Target, an acyl carrier protein from Faecalibacterium: MERAEIISQITAILEDVAEVSPEDVTESSVLMDDLDLSSMEILTIVADLEETFGLRIPEKELRNFVTMGDLVDYLAANVG

Starting antibody Fv: VH: EVTLKESGPALVKPTQTLTLTCTFSGFSLNIMVMGVGWIRQPPGKALEWLANIHYNDDKYYNPSLKNRLTISKDTSKNQVVLTMTNMDPVDTATYYCARIEIDLLDVWGQGTMVTVSS VL: DIQMTQSPSSLSASVGDRVTITCLASEDIEKFLAWYQQKPGKAPKLLIYAAEYLKSGVPSRFSGSGSGTDYTLTISSLQPEDFATYYCQQDYDYPYTFGGGTKVEIK

Predicted starting complex, target first:
């Protein structure tokens, strides 16, 4: 799956779950402090990503997801 | 707004057990990745981590104090309790509780000074 | 246990100076490092997490960098309100450990 497609899927989920405008999102965007995501919103986004990409994301990985790019990197490495 | 407040005795005699309560608001310990930690600071000295308790009741203790510390939570009351046995004058410090969010001590209480003296 | 060695223990600097504080971990902590500011009589305040990311509301003159065992906190232009003691802390593994602190005095 291409990186651009992964970014598009994550951005759609961000908009749906947390009303984040797609134009506010770059790979350097900090999930909690730039995009104002709560930990509950992050958990909801992760659950939606698990369903969308057909994978499990262990809880211990959450501390590695600081930026949008961290999410994209994880999915690129684990989906293909 | 997330807030935490420590309460307990300001003065404890040597050998007694200290009990501190952290009362918090603005988050729940029922939520995944949430926890509360305890940290102390002797006057004029560095910070020392004591213990964490997480939403799933996982508990972690500073091994240098392990046999003296017990941490517990009452999620319905938004409280975490730390007990520390066999207090000594070297344990005189300001004691803080802090929220843990995804392993990060991100919001701290104002602290409570505990003096251990005869 | 992971030892955090912080230097210098104190420094004096003028308003407008660039200040750098160093934190060395006894083993690779993979950027699981936080920086705290503590003013006299107050609780520590989180400034930086994951070695380099500013907490919301922290002035942009603060920055963090580093990897492996070597980490730095930089204040690009020191302000009077930056008088404080600064602590690094690793959250890589238990027990969580703090550096010894760096007291910054404005001169």
């Amino acid at each position: 799956m291409e990186r651009a497609e992964i970014i598009s899927q994550i951005t759609a989920i961000l908009e749906d779950v947390a009303e984040v405008s797609p134009e506010d999102v770059t790979e350097s965007s900090v999930l909690m402090d730039d995009l104002d995501l709560s930990s509950m919103e992050i958990l909801t986004i992760v659950a939606d990503l698990e369903e969308t990409f057909g994978l499990r994301i262990p809880e211990k990985e959450l501390r590695n997801f600081v930026t949008m790019g961290d999410l994209v990197d994880y999915l690129a490495a684990n989906v293909g | 707004e997330v807030t935490l407040k420590e309460s307990g005795p300001a003065l404890v005699k040597p050998t007694q057990t200290l009990t501190l309560t952290c009362t918090f608001s603005g988050f729940s310990l029922n939520i995944m990745v949430m926890g509360v930690g305890w940290i102390r600071q002797p006057p004029g000295k560095a910070l020392e981590w004591l213990a964490n308790i997480h939403y799933n009741d996982d508990k972690y203790y500073n091994p240098s104090l392990k046999n003296r510390l017990t941490i517990s939570k009452d999620t319905s009351k938004n409280q975490v309790v730390l007990t520390m046995t066999n207090m000594d004058p070297v344990d005189t410090a300001t004691y803080y509780c802090a929220r843990i969010e995804i392993d990060l001590l991100d919001v701290w209480g104002q602290g409570t000074m505990v003096t251990v003296s005869s | 246990d992971i030892q955090m060695t912080q230097s210098p223990s104190s420094l004096s600097a003028s308003v407008g100076d660039r200040v750098t504080i160093t934190c060395l971990a006894s083993e690779d902590i993979e950027k699981f490092l936080a920086w705290y500011q503590q003013k006299p009589g107050k609780a520590p305040k989180l400034l930086i997490y994951a070695a380099e990311y500013l907490k919301s509301g922290v002035p942009s003159r603060f920055s963090g960098s580093g990897s492996g065992t070597d980490y730095t906190l930089t204040i690009s232009s020191l302000q009077p309100e930056d008088f404080a003691t600064y602590y690094c802390q690793q959250d890589y593994d238990y027990p969580y450990t703090f550096g010894g602190g760096t007291k910054v005095e404005i001169k």

Heavy- and light-chain residues are prefixed H: and L: and numbered sequentially along each chain; unprefixed residues belong to the target. Every structure and effect on binding described here came from computation rather than experiment.

The site was largely helical. Arg63 formed a salt bridge with H:Asp103, lay against H:Ile102 and L:Phe32, and shared backbone hydrogen bonds with L:Asp91 and L:Tyr92. Asp33 was held by L:Tyr49, L:Lys55 and L:Ser56, while L:Tyr53 covered the loop residues Val30, Val66 and Thr67. The heavy chain also reached Met32, Ser39, Met40, Leu43, Glu59 and Leu62. This design served as the initial running best.

The L:Phe32 to Tyr mutant was predicted to bind far worse. The phenyl ring had rested against Arg63, and with a hydroxyl added no reliable binding mode emerged, perhaps because the ring's tip had little room for a polar group.

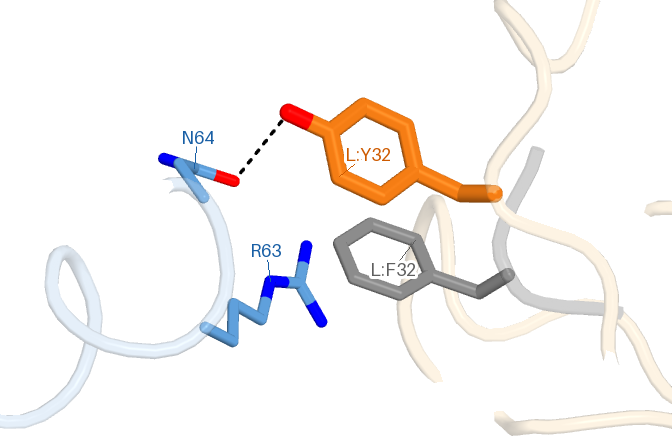
L:Phe32 to Tyr beside Arg63 and Asn64, with the old side chain gray, the new one orange and target residues blue. Dashes in these pictures mark polar contacts in a single prediction; the description keeps to bonds found in a majority of the models.

If tested, H:Val33 to Ser with H:Asp103 to Gln would be expected to fall far behind the running best. The valine had only grazed Ser39, Glu59 and Leu62, whereas the aspartate had paired with Arg63. Losing that charge may explain why the antibody could no longer be placed with confidence, although the mutations were not separated.

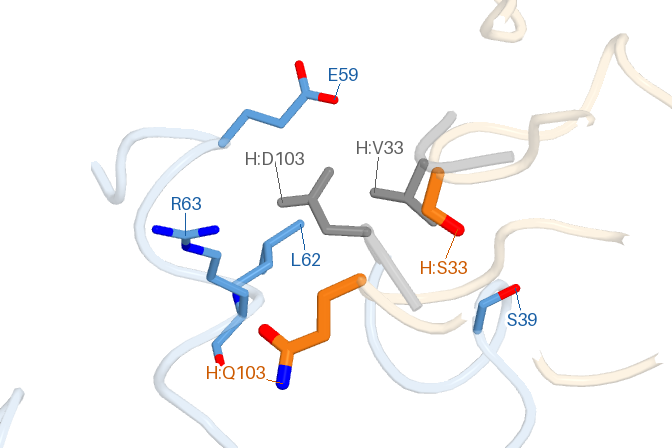
H:Val33 to Ser and H:Asp103 to Gln, overlaid on the earlier pose, with Ser39, Glu59, Leu62 and Arg63.

L:Lys55 to Leu with L:Tyr92 to Asn left a far weaker predicted binder, of uncertain orientation. Leucine could not reproduce the lysine's salt bridge to Asp33, and asparagine replaced a residue hydrogen-bonded to Arg63; either change could have been responsible.

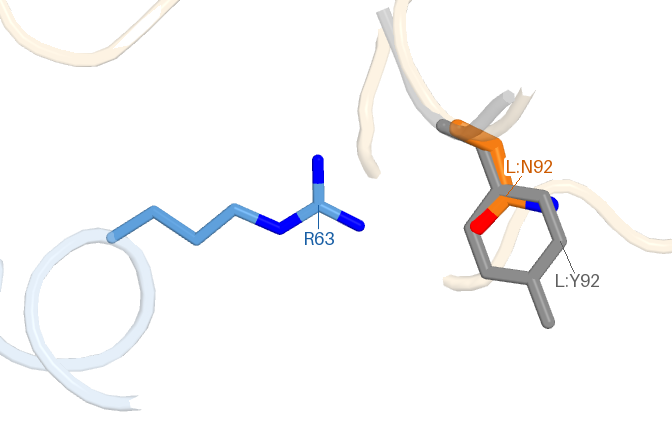
L:Tyr92 to Asn near Arg63, overlaid on the earlier pose.

On its own, L:Tyr92 to Val severely hindered modelled binding, leaving no well-defined complex. Because the original bond to Arg63 involved backbone, the contacts did not directly explain this; a β-branched residue may have altered the loop's shape.

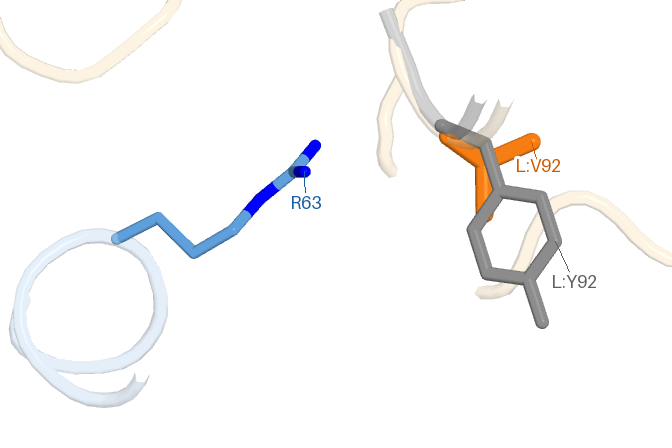
L:Tyr92 to Val beside Arg63.

The mutant combining H:Ile31 to Phe and H:Glu101 to Tyr was computed to bind far worse. The isoleucine had touched Met40, and the glutamate had lain against Met32 while hydrogen-bonding to Ser39. No convincing arrangement remained, possibly because one or both rings crowded these helical residues.

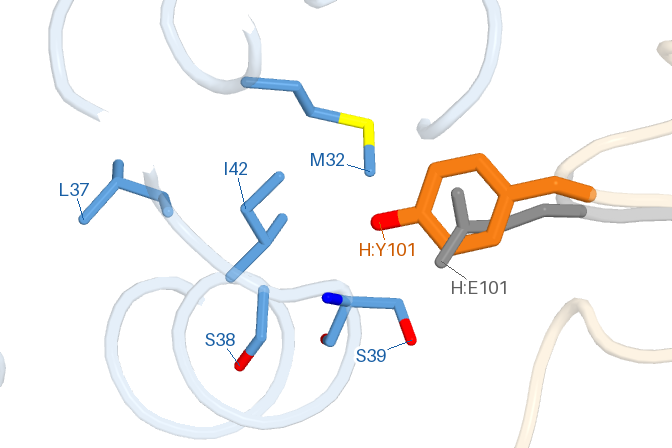
H:Glu101 to Tyr, superimposed on the earlier pose, with Met32, Leu37, Ser38, Ser39 and Ile42.

L:Tyr53 to Trp was expected to come out far behind the running best. Tyrosine had fitted against Val30, Val66 and Thr67, whereas the mutant's position was unresolved, suggesting that the larger indole suited this loop surface less well.

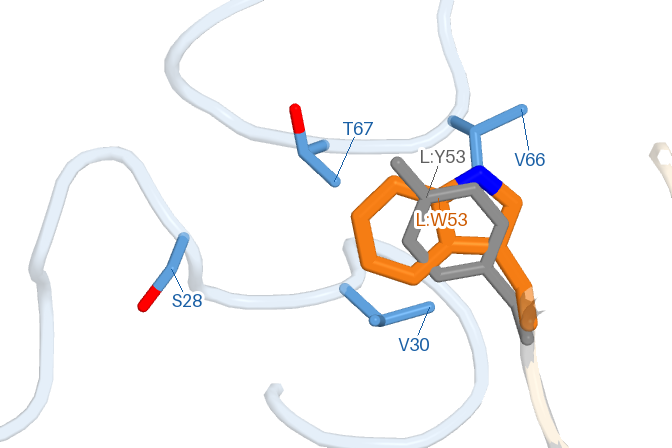
L:Tyr53 to Trp, overlaid on the earlier pose, with Ser28, Val30, Val66 and Thr67.

H:Met32 to Trp made the antibody a much weaker binder in the model. Flexible methionine had settled against Leu43 and Glu59, where a broad, rigid ring may not have fitted, and no dependable complex was obtained.

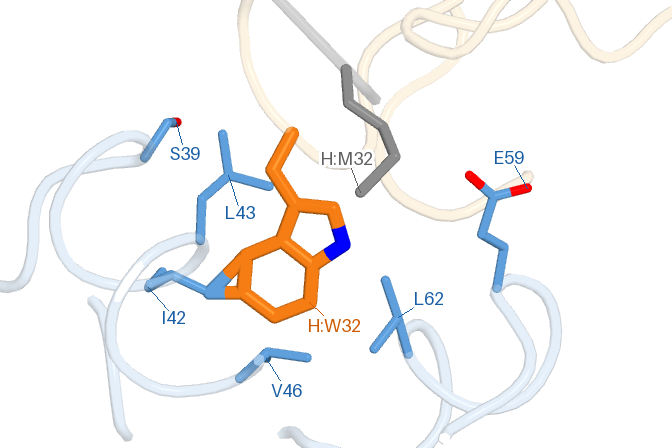
H:Met32 to Trp among Ser39, Ile42, Leu43, Val46, Glu59 and Leu62.

Together, H:Val33 to Ile and L:Phe32 to His greatly hindered predicted binding and left the docking uncertain. One enlarged a residue in marginal contact with the target, and the other put a smaller, more polar ring beside Arg63. Their effects could not be distinguished.

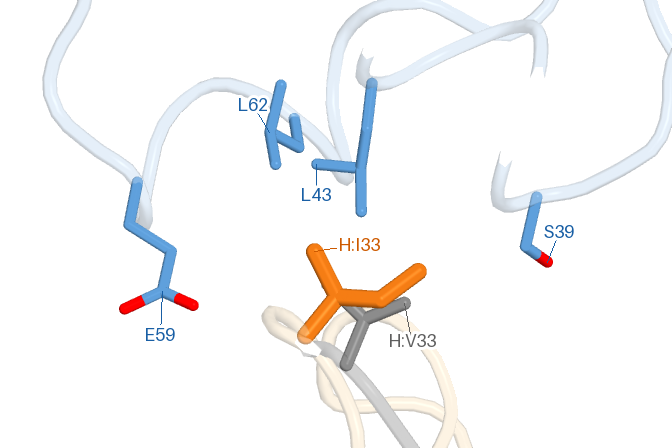
H:Val33 to Ile with Ser39, Leu43, Glu59 and Leu62.

The L:Tyr96 to Trp mutant was predicted to bind better and became the running best. Neither residue made lasting contact with the target, so the contacts did not explain the gain. This part of CDR-L3 commonly faces the heavy chain, and a larger ring might have steadied the binding loops from behind.

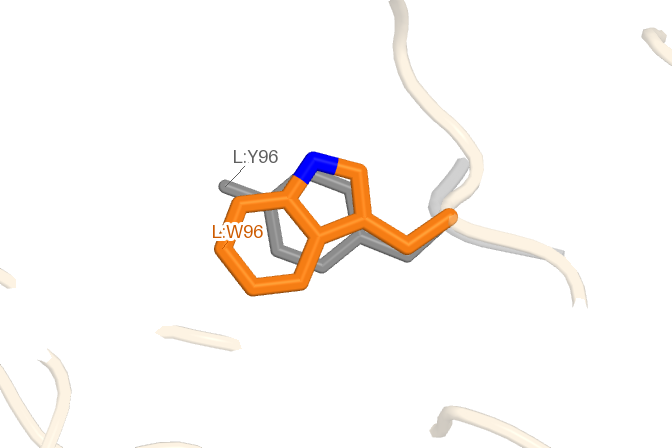
L:Tyr96 to Trp, with no target residue close enough to draw.

If tested, H:Asp103 to Ile with L:Ser56 to Asn would be expected to trail the new running best by a wide margin. Isoleucine removed the charge facing Arg63, while asparagine replaced a small residue that touched Asp33 and shared a backbone hydrogen bond with it. With both regions altered, no trustworthy binding mode was found.

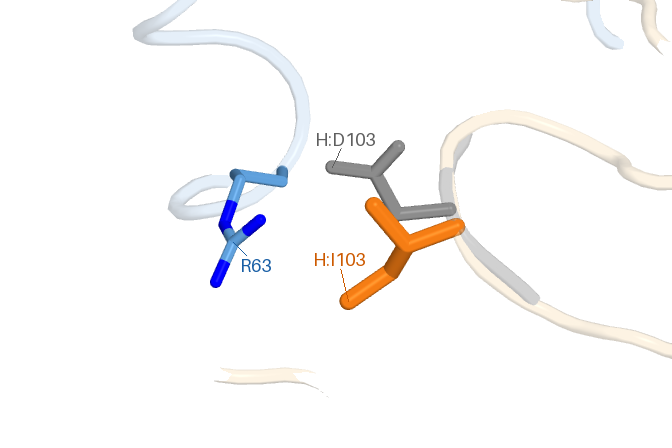
H:Asp103 to Ile near Arg63, superimposed on the earlier pose.

H:Ile102 to Phe with L:Tyr49 to Leu left a far weaker computed binder and an ill-defined interface. The isoleucine had nestled against Leu62 and Arg63, and the framework tyrosine had hydrogen-bonded to Asp33. Crowding at the former site or loss of the phenol at the latter was a plausible cause.

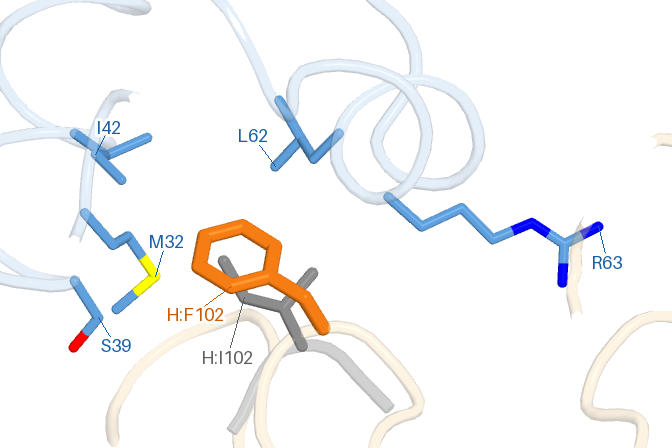
H:Ile102 to Phe with Met32, Ser39, Ile42, Leu62 and Arg63.

H:Ile102 to Thr with L:Leu54 to Tyr strongly hindered modelled binding, and the complex was again unresolved. Threonine offered Leu62 and Arg63 less nonpolar surface, although the added bulk at L:54, which had only brushed Asp33, could also have contributed.

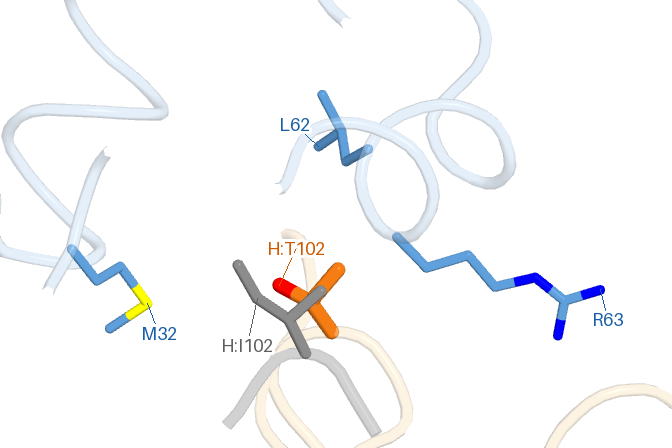
H:Ile102 to Thr with Met32, Leu62 and Arg63.

The mutant carrying H:Met32 to Lys and H:Asp106 to Asn was predicted to bind better, and both mutations were carried forward. Lysine preserved methionine's packing against Leu43 and Glu59, while H:106 had no persistent target contact before or after. Both changes made the antibody more positive, which may have suited this acidic target, but no new salt bridge appeared and neither could be credited alone.

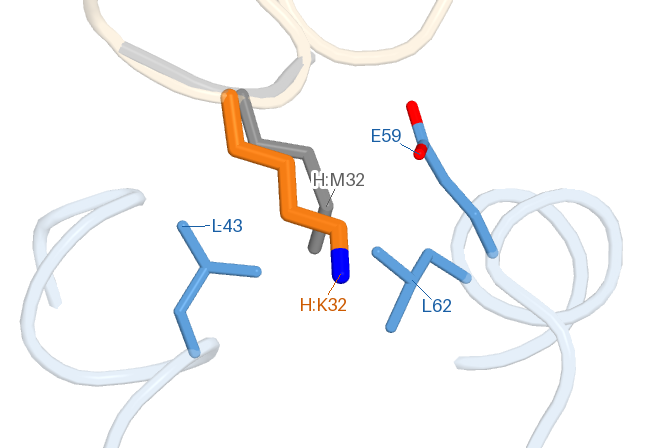
H:Met32 to Lys with Leu43, Glu59 and Leu62.

H:Asp103 to Ile with L:Phe32 to Ile was expected to come out far behind the running best. Arg63 lost both its charged partner and a neighbouring aromatic face, either of which might account for the lack of a credible complex.

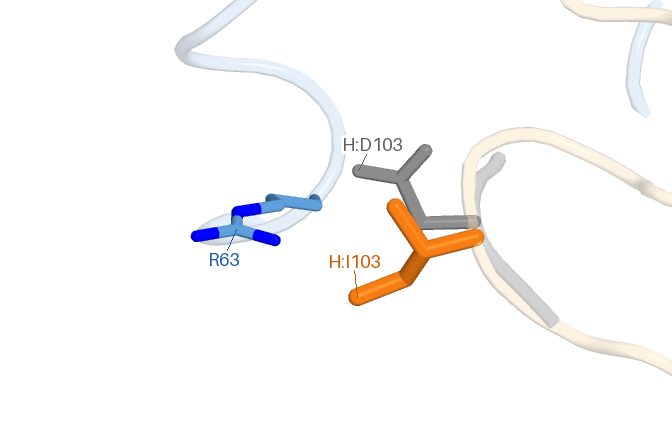
H:Asp103 to Ile beside Arg63, overlaid on the earlier pose.

L:Asp91 to Tyr left the antibody a stronger predicted binder and was retained. The backbone hydrogen bond with Arg63 survived the exchange, and elsewhere H:Glu101 regained the packing against Met32 seen in the starting design. The benefit may therefore have been indirect, through loop packing or the removal of another negative charge.

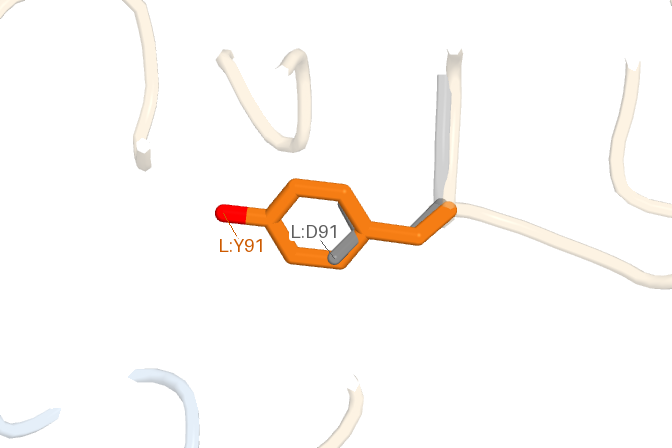
L:Asp91 to Tyr, with no target residue near enough to show.

L:Tyr53 to Trp with L:Tyr91 to Trp hindered computed binding relative to that running best. In this background L:Trp53 stayed against Val30, Val66 and Thr67, while L:Trp91 kept the backbone bond and added packing against Arg63. Extra contact thus did not ensure a better design; the earlier single mutant cast suspicion on L:Trp53 without clearing L:Trp91.

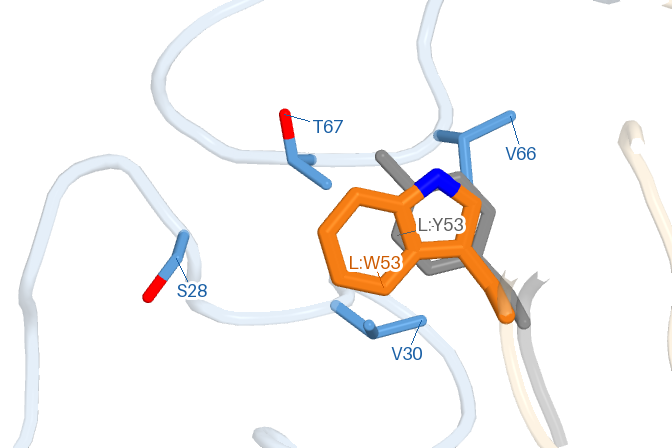
L:Tyr53 to Trp with Ser28, Val30, Val66 and Thr67.

The mutant pairing L:Tyr49 to Phe with L:Ser56 to Lys was predicted to bind worse. Phenylalanine still lay against Asp33 and Val66 but lost the hydrogen bond to Asp33. Lysine kept the serine's contacts and added a salt bridge to Asp36, which perhaps failed to compensate for the missing hydroxyl.

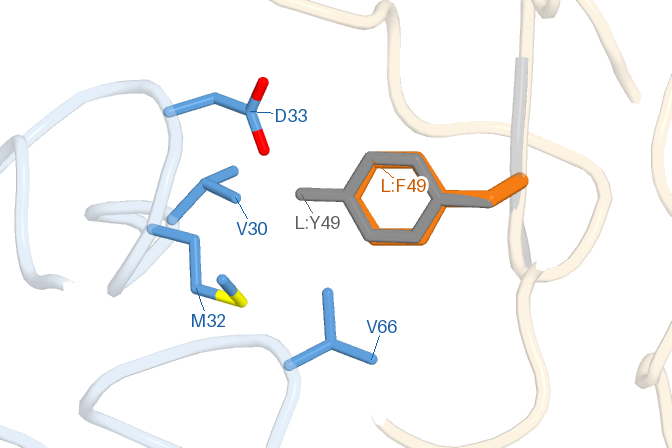
L:Tyr49 to Phe with Val30, Met32, Asp33 and Val66.

The best design overall combined H:Met32 to Lys, H:Asp106 to Asn, L:Asp91 to Tyr and L:Tyr96 to Trp. Its interface was confidently modelled, and it was predicted to bind far better than the starting antibody.

Final design: VH: EVTLKESGPALVKPTQTLTLTCTFSGFSLNIKVMGVGWIRQPPGKALEWLANIHYNDDKYYNPSLKNRLTISKDTSKNQVVLTMTNMDPVDTATYYCARIEIDLLNVWGQGTMVTVSS VL: DIQMTQSPSSLSASVGDRVTITCLASEDIEKFLAWYQQKPGKAPKLLIYAAEYLKSGVPSRFSGSGSGTDYTLTISSLQPEDFATYYCQQYYDYPWTFGGGTKVEIK

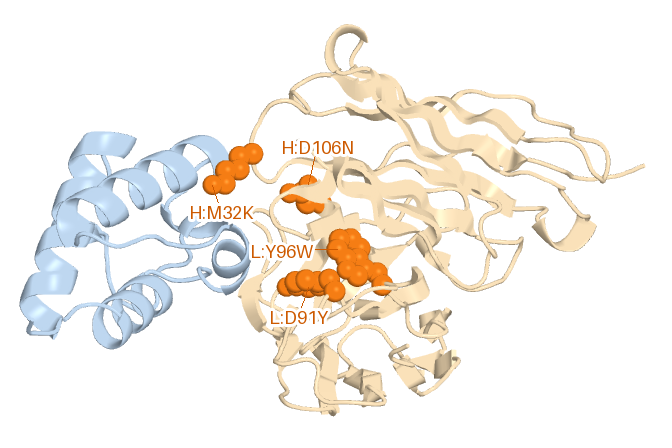
The final complex, with the target pale blue, the antibody pale orange and the mutated side chains as orange spheres.

Overall, the predictions favored preserving the surroundings of Arg63 and Asp33. Arg63 was best served by an acid at H:103, isoleucine at H:102, phenylalanine at L:32 and tyrosines at L:91 and L:92; Asp33 by a hydroxyl-bearing ring at L:49, a cation at L:55 and serine at L:56. Tyrosine at L:53 suited the target's loops, a slender, flexible side chain at H:32 suited Leu43 and Glu59, and H:Glu101 and H:Tyr55 supplied hydrogen bonds to Ser39 and Glu59, respectively. Several of these preferences rested only on paired mutations, and H:Tyr55 was never varied. The predictions disfavored bulkier rings at existing contacts and the removal of salt bridges or side-chain hydrogen bonds. They favored instead larger aromatics at L:91 (tyrosine) and L:96 (tryptophan), and less negative charge where no salt bridge depended on it.